The target is a BtpA family protein from Roseibium marinum, possibly one domain of it. Its site combines strand edges, open to backbone hydrogen bonding, with flanking helices that offer hydrophobic patches and charged side chains.

Target sequence: MPLGVCILRNDARAALAVAHAIDARFIRVCILGSPRVTDQGLIEGTAAELLRDRARLQTDIRIWADVDIKHSYALSPHYSLERDAADLVTRSHADVVIVTGAATGVPIQESHLSKLRGKIGVPVMVGSGVSEATIGELAGVSDGLIVGTSLKEGKGPDALISLAKTKSLVEALRAGPGR

Starting minibinder, 69 residues: GFAFWFLMDIDIERDGGELDLSFDLEAIIPLLDPDVPPLTDDELEEEVEEAVEEGFRPFERAKAFLRSQ

Predicted starting complex, target first:
Amino acid sequence: MPLGVCILRNDARAALAVAHAIDARFIRVCILGSPRVTDQGLIEGTAAELLRDRARLQTDIRIWADVDIKHSYALSPHYSLERDAADLVTRSHADVVIVTGAATGVPIQESHLSKLRGKIGVPVMVGSGVSEATIGELAGVSDGLIVGTSLKEGKGPDALISLAKTKSLVEALRAGPGR
Amino acid sequence: GFAFWFLMDIDIERDGGELDLSFDLEAIIPLLDPDVPPLTDDELEEEVEEAVEEGFRPFERAKAFLRSQ
């Protein structure tokens, strides 16, 4: 079963070390390249250090990078989603790019997915906003989906993936334009 | 079709010199190959049940590693 690791608060080097120790296949990095303004302050990307660690560990653990992580803002007023995504791939060596909405409850714009998919040389994943209502459309414009809260029973640190909710979500996926 | 992959989101906090670790599990649906037949309802049930049962082992390994650092 392919497994990925994300260490919250953007600790990409810890994520890589953990992924290597537990035989995970990939890591998710929320801020890999260009700096972002967050409620935690300015967070700079760590791609160079991360790539050196990957080489030192002699591992081919993949890097999945958010291009516009929710709850953050671009530093430059001349932000371009397409340019930043391309730079993540060509300069920061992301293996997969993840697109999320700007904040909790803000939907992903389908035009943003369409601008990137098939254009940047790596798969484009949806990282937020996947529910029964949205999955059919999002599947049609992406290379894959990351689903969290829509599949969970209850809340809190021990919330489990619900079989019933997962079946409902998959039924919506099968009924939609994406298959 | 599709298969399930998983993502473990780990939160690390320090309380009085001790690591307080929690995790959340997200599902990944890769939509990469239209020639892969979709899972049947029975196959889907089996995949989800296995993921739920096996999800804690990788976290216990991650926890042991992090605490050894």

All structures and binding outcomes here were computed, and none was tested by experiment.

The binder's first strand paired with target Gly4 to Leu8, and its second with target Leu145 to Val147. Its first helix lay against target Leu163 to Arg174, and its second against target Ala17 to Asp23. Below, mutated residues are always the binder's, and the partners they touch are the target's.

The first mutant combined Leu7→Gln, Ala27→Glu and Leu31→Thr. Leu7 had packed against target Gly4, Val5 and Arg28, Ala27 had paired with Val147, and loop residue Leu31 had covered Ala139 and Leu145. Its predicted status was diminished affinity versus the starting design. All three new side chains formed hydrogen bonds, but these probably did not repay the cost of placing polar groups against largely hydrophobic surfaces.

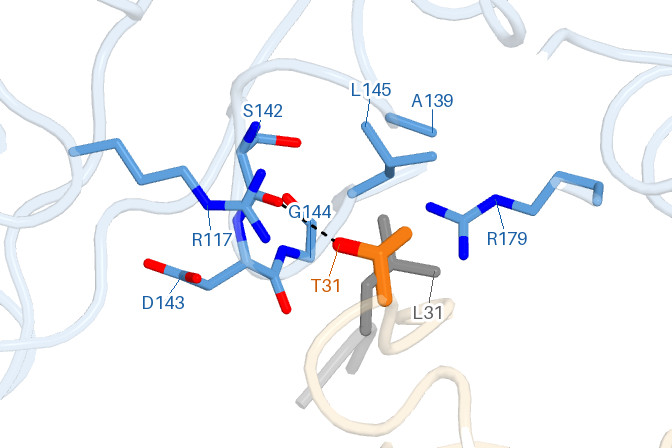
Leu31→Thr near target Ala139, Asp143 and Leu145, with the old side chain gray, the new one orange and target residues blue. Dashes in these pictures mark polar contacts in a single prediction; the discussion ignores those that don't recur across predictions.

Again from the starting design, Ala27→Ile was paired with Glu49→Ile, at a first-helix position that only grazed target Leu163. For this variant, we would expect binding on par with the starting design's, which was kept. Ile27 retained the backbone pairing and reached target Leu151 and Ile161, while Ile49 found no steady partner. Position 27 apparently had room for an aliphatic side chain.

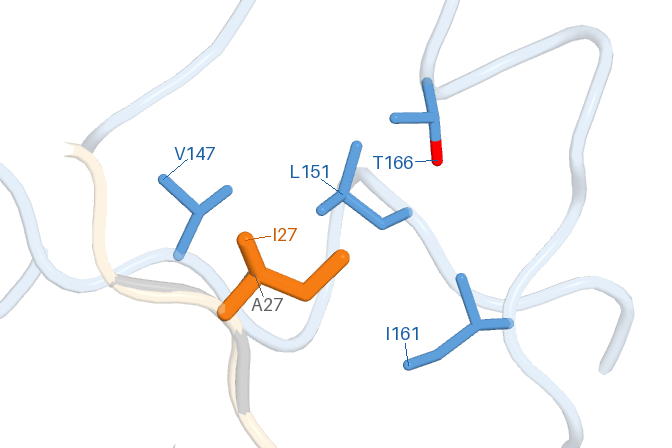
Ala27→Ile near target Val147, Leu151 and Ile161.

Leu7→Gln was next combined with Ile10→Lys and Val52→Ala. Ile10 had bonded to the backbone of target Cys6 and Leu8 and packed against Ile7, while Val52 had touched Ile161. Our model estimated that these mutations greatly diminished binding. Lys10 formed a salt bridge with target Asp11 but lost the backbone bonds, and Ala52 lost contact. Disrupted strand pairing was a likely cause.

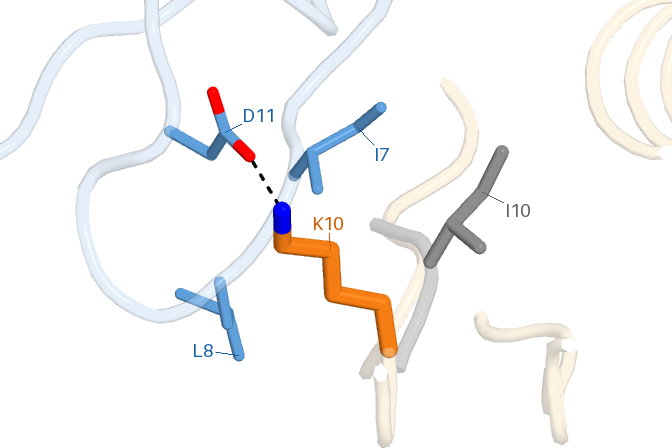
Ile10→Lys near target Ile7, Leu8 and Asp11, with the old binder superimposed.

Another mutant carried Glu26→Met and Phe65→Ile. In the second strand, Glu26 had lain against target Ile146 and Gly148; in the second helix, Phe65 had covered Ala17, Val18 and Ala21. The prediction was that binding went up, making this the best design so far. Met26 kept the same partners, whereas Ile65 touched only Ala21. Methionine may have suited Ile146 better than a glutamate with no salt bridge, although neither mutation was tested alone.

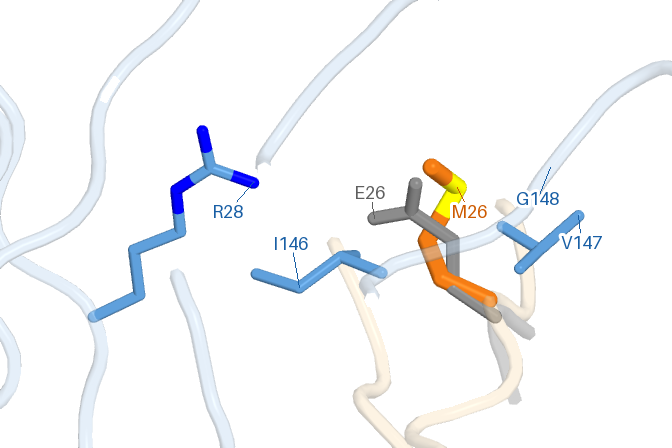
Glu26→Met near target Arg28, Ile146 and Gly148.

That design then received Met26→Asp, Ile65→Phe and Glu47→Ile, the last at a first-helix position that scarcely reached target Met1. The predicted status was improved affinity, and all three mutations were carried forward. Asp26 formed a salt bridge with target Lys152, Ile47 packed against Met1, and Phe65 regained its wider patch. Each could have contributed, and position 26 evidently could accept an acid, perhaps because this one found a partner.

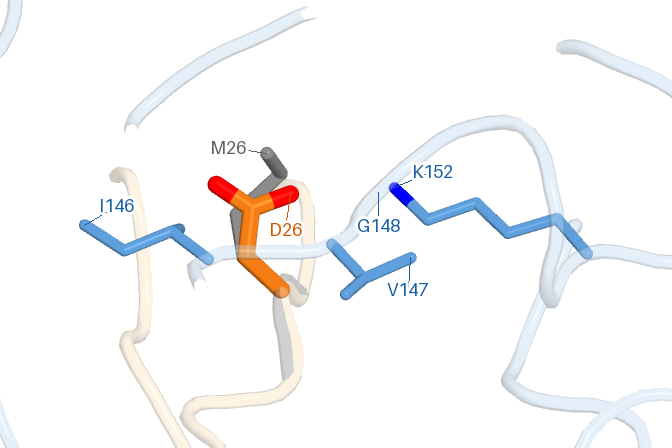
Met26→Asp near target Ile146 and Lys152.

Met8→Phe, Asp41→Leu and Phe56→Val came next. Met8 had paired with target Gly4 and Cys6, Asp41 had formed a salt bridge with Arg174, and Phe56 had touched Leu3. We would expect this variant to bind more weakly than the best design so far. Phe8 kept the pairing and reached Leu3, but Val56 lost contact and Leu41 could not form the salt bridge. Those losses probably outweighed the new packing.

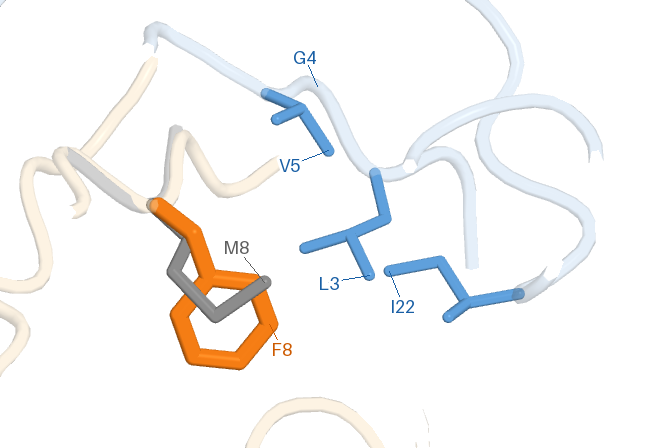
Met8→Phe near target Leu3, Gly4 and Val5.

Leu7→Thr and Phe65→Trp were tried with Leu44→Tyr, in the first helix, where leucine had packed against target Thr166 and Val170. Our model estimated a large loss of binding. The binder shifted, leaving Thr7 against target Phe26 and Tyr44 against Leu163, while Trp65 kept the same partners. A smaller residue in the strand and bulkier ones in the helices may together have unseated it.

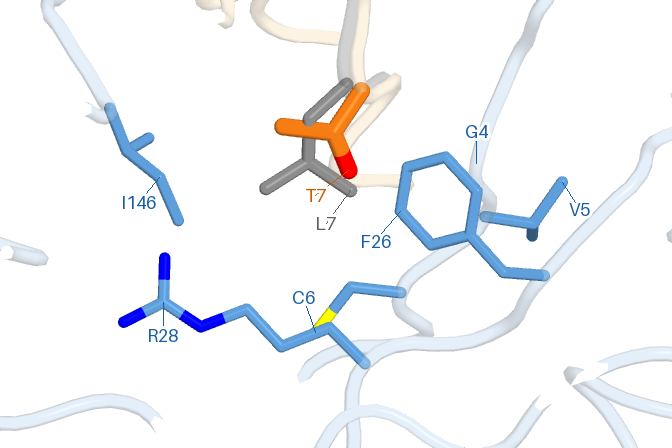
Leu7→Thr near target Val5, Phe26 and Arg28.

The next mutant contained Ile29→His, Leu44→Val and Arg61→Lys. Ile29 had both paired with and packed against target Leu145, and Arg61 had bonded to the Ile22 backbone and to Asp23. The computed call was that binding fell sharply. His29 lost the strand pairing, Val44 touched only Val170, and Lys61 made neither of arginine's polar contacts. Binder Leu31 also lost packing, suggesting that this end of the second strand had loosened.

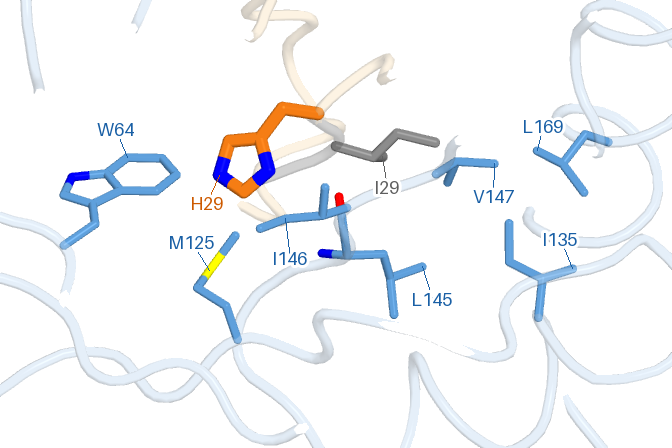
Ile29→His near target Met125, Leu145 and Val147.

Ile10→Tyr and Ala27→Gly altered a backbone-paired residue in each strand, opposite target Cys6 and Val147 respectively. The predicted status was greatly diminished affinity. Both positions kept their backbone bonds, and Tyr10 added contact with target Val5, so the contacts offered little explanation. Glycine's flexibility may have destabilized the strand, or tyrosine may have been too bulky.

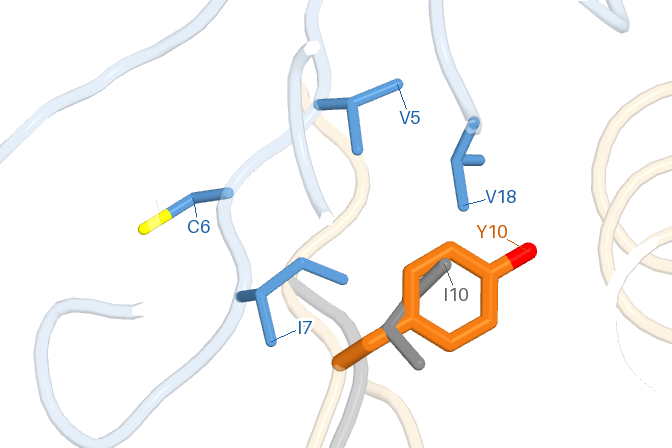
Ile10→Tyr near target Val5, Ile7 and Val18.

Met8→Tyr, Ile29→Leu and Ile47→Val changed residues that had met target Gly4 and Cys6, Leu145, and Met1, respectively. We would expect far weaker binding than for the best design so far. The complex could not be modelled reliably, so no contact could be blamed. Even conservative substitutions, combined with one larger ring, could accompany a severe predicted loss.

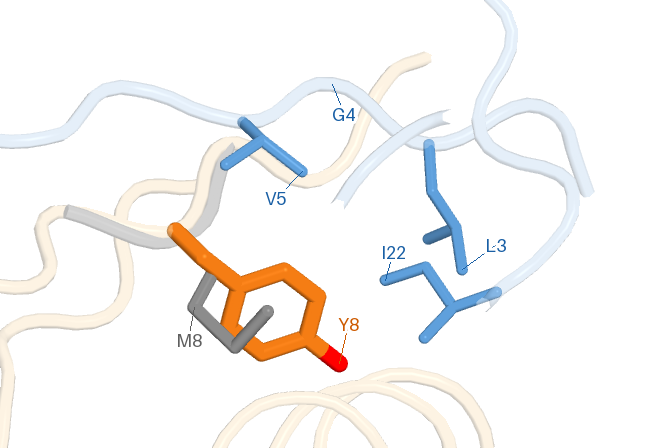
Met8→Tyr near target Leu3, Gly4 and Val5.

Ala27→His and Phe65→Ile were combined with Leu39→Val, at a loop position whose backbone had bonded to target Arg174. Our model estimated that binding was greatly diminished. Val39 kept that bond and Ile65 again touched only Ala21, but His27 lay against Ile146 and Gly148 and lost its pairing with Val147. Since Ile65 had been tolerated earlier, histidine was the likelier cause.

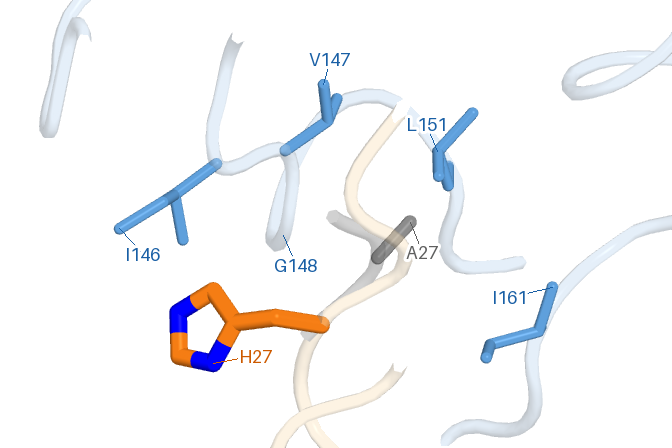
Ala27→His near target Ile146, Val147 and Gly148.

Leu31→Asn was paired with Phe65→Leu. Leu31 had bonded to the target Asp143 backbone and nestled among Ala139, Gly144, Leu145 and Leu173. The prediction was that binding dropped steeply. Asn31 only brushed Asp143, and Leu65 touched just Val18 of phenylalanine's former patch. A short polar amide was probably a poor substitute for leucine in this hydrophobic recess.

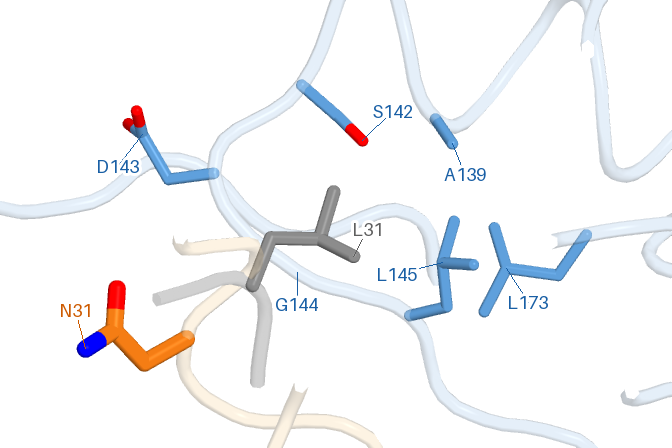
Leu31→Asn near target Ala139, Asp143, Leu145 and Leu173.

Asp24→His and Pro38→Leu replaced a second-strand salt bridge partner of target Lys152 and a loop residue resting on Arg179. The predicted status was diminished affinity. His24 packed against target Pro157 and bonded to its backbone, while Leu38 had no steady partner. Losing the charge pair, or proline's restraint on the loop, could have been responsible.

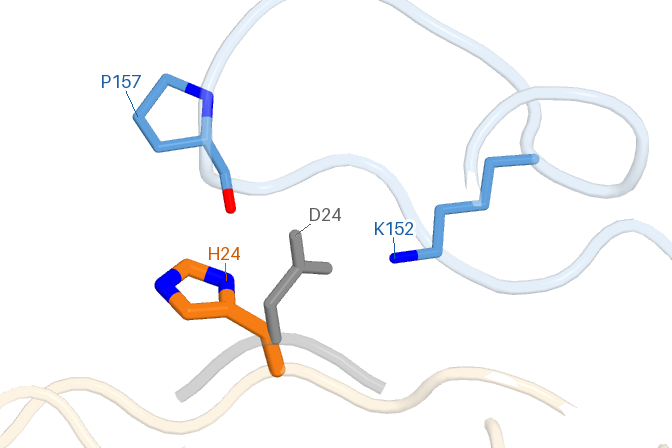
Asp24→His near target Lys152 and Pro157.

Ile28→Met, Glu49→Arg and Ala62→Leu followed. Ile28 had packed against target Trp64 and Ile146, Glu49 had grazed Leu163, and Ala62 had touched Ile22. We would expect weaker binding than for the best design so far. Met28 added contact with target Phe26 and Leu62 with Val18, while Arg49 found no partner. However, binder Ile29 and Phe65 each lost some packing, so the larger side chains may have displaced their neighbours.

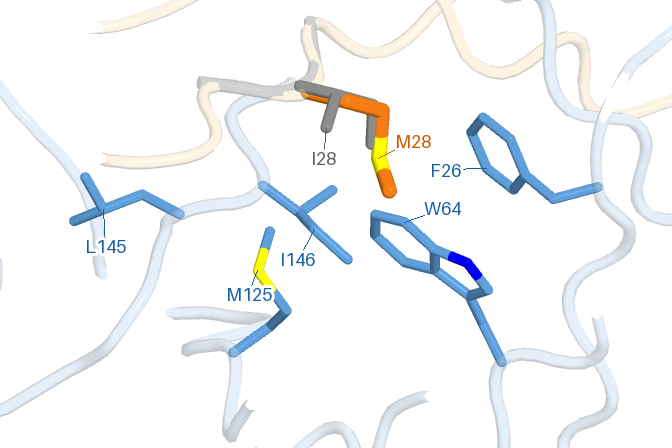
Ile28→Met near target Phe26, Trp64 and Ile146.

Phe2→Leu, Leu39→Pro and Glu45→Ile all faced one target helix. Phe2 had covered its Val170, Leu173 and Arg174, Leu39 had bonded to Arg174, and Glu45 had touched Leu163 and formed a salt bridge with Lys167. Our model estimated that binding was diminished. Pro39 kept its backbone bond, but Leu2 lost contact and Ile45 retained only the packing. The missing ring and charge were both plausible causes.

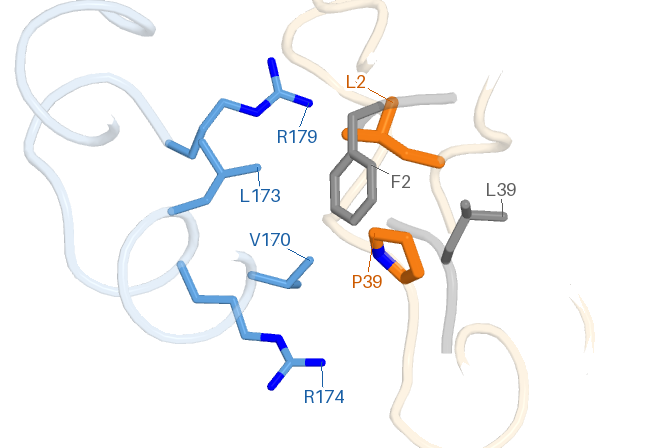
Phe2→Leu and Leu39→Pro near target Val170, Leu173 and Arg174.

Glu45→Lys and Phe65→Met were joined by Asp9→Asn, at a first-strand position that hardly touched target Cys6. The computed call was that binding went down. Asn9 remained peripheral, Met65 lost Ala21, and Lys45 lost the salt bridge. Placing a positive charge near target Lys167 was probably unfavorable.

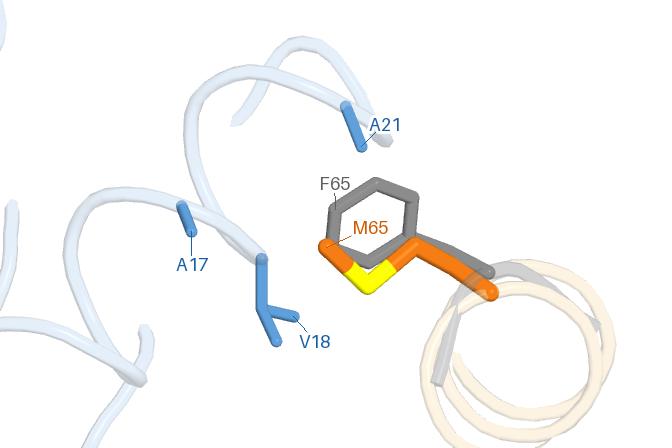
Phe65→Met near target Ala17, Val18 and Ala21.

Asp9→Thr and Ile10→Leu, in the strand running beside target Cys6 to Leu8, were combined with Leu31→Asn. The predicted status was diminished affinity. Thr9 gained packing against Cys6 and Leu8, and Leu10 preserved isoleucine's contacts. Asn31 again withdrew from its recess, making it the most likely source of the loss.

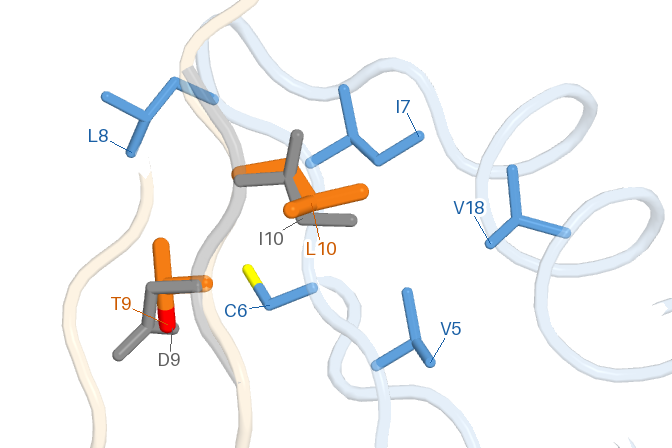
Ile10→Leu and Asp9→Thr near target Cys6, Ile7 and Leu8.

Ala27→Tyr, Ile47→Pro and Glu49→Asn changed the residues facing target Val147, Met1 and Leu163, respectively. We would expect much weaker binding than for the best design so far. Tyr27 kept its pairing and reached Leu151, but Pro47 nearly lost Met1, Asn49 had no partner, and the salt bridge from binder Asp26 disappeared. Proline may have distorted the helix, and tyrosine may have crowded the strand.

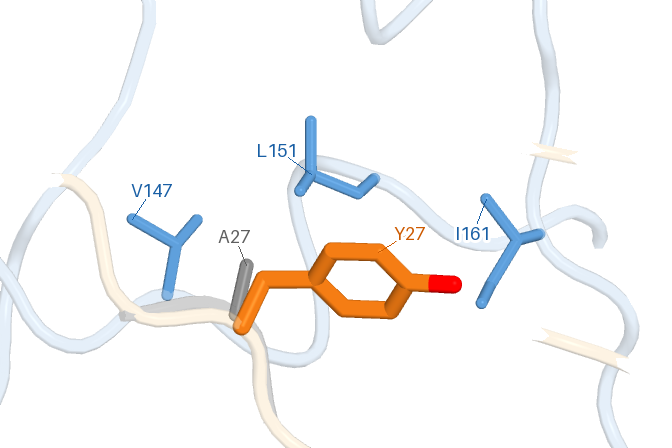
Ala27→Tyr near target Val147, Leu151 and Ile161.

The best design overall was the fifth mutant, which differed from the start by Glu26→Asp and Glu47→Ile. It had a confidently modelled interface and was predicted to bind far better than the starting design.

Final sequence: GFAFWFLMDIDIERDGGELDLSFDLDAIIPLLDPDVPPLTDDELEEIVEEAVEEGFRPFERAKAFLRSQ

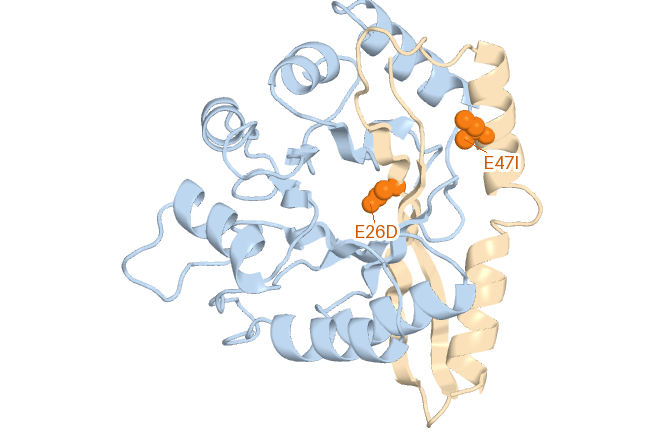
The whole final complex, with the target pale blue, the binder pale orange and side chains that differ from the start as orange spheres.

For this target, the predictions favored intact backbone pairing on both strands: binder positions 8 and 10 against target Gly4 to Leu8, and 27, 29 and 31 against target Asp143 to Val147. They favored aliphatic side chains at binder positions 7, 10, 28, 29 and 31, and alanine or isoleucine at 27. Against the target's helices, the preferred binder residues were Phe2, Leu44 and Phe65, although isoleucine was tolerated at 65, while binder Ile47 covered target Met1. Acids were favored where they met a positive charge: binder Asp24 and Asp26 with target Lys152, Glu45 with Lys167, and Asp41 with Arg174.

Because mutations came in groups, these preferences remain inferences. The predictions argued against polar residues at binder positions 7, 29 and 31, glycine or rings at 10 or 27, proline within the first helix, and trading an established salt bridge for extra packing.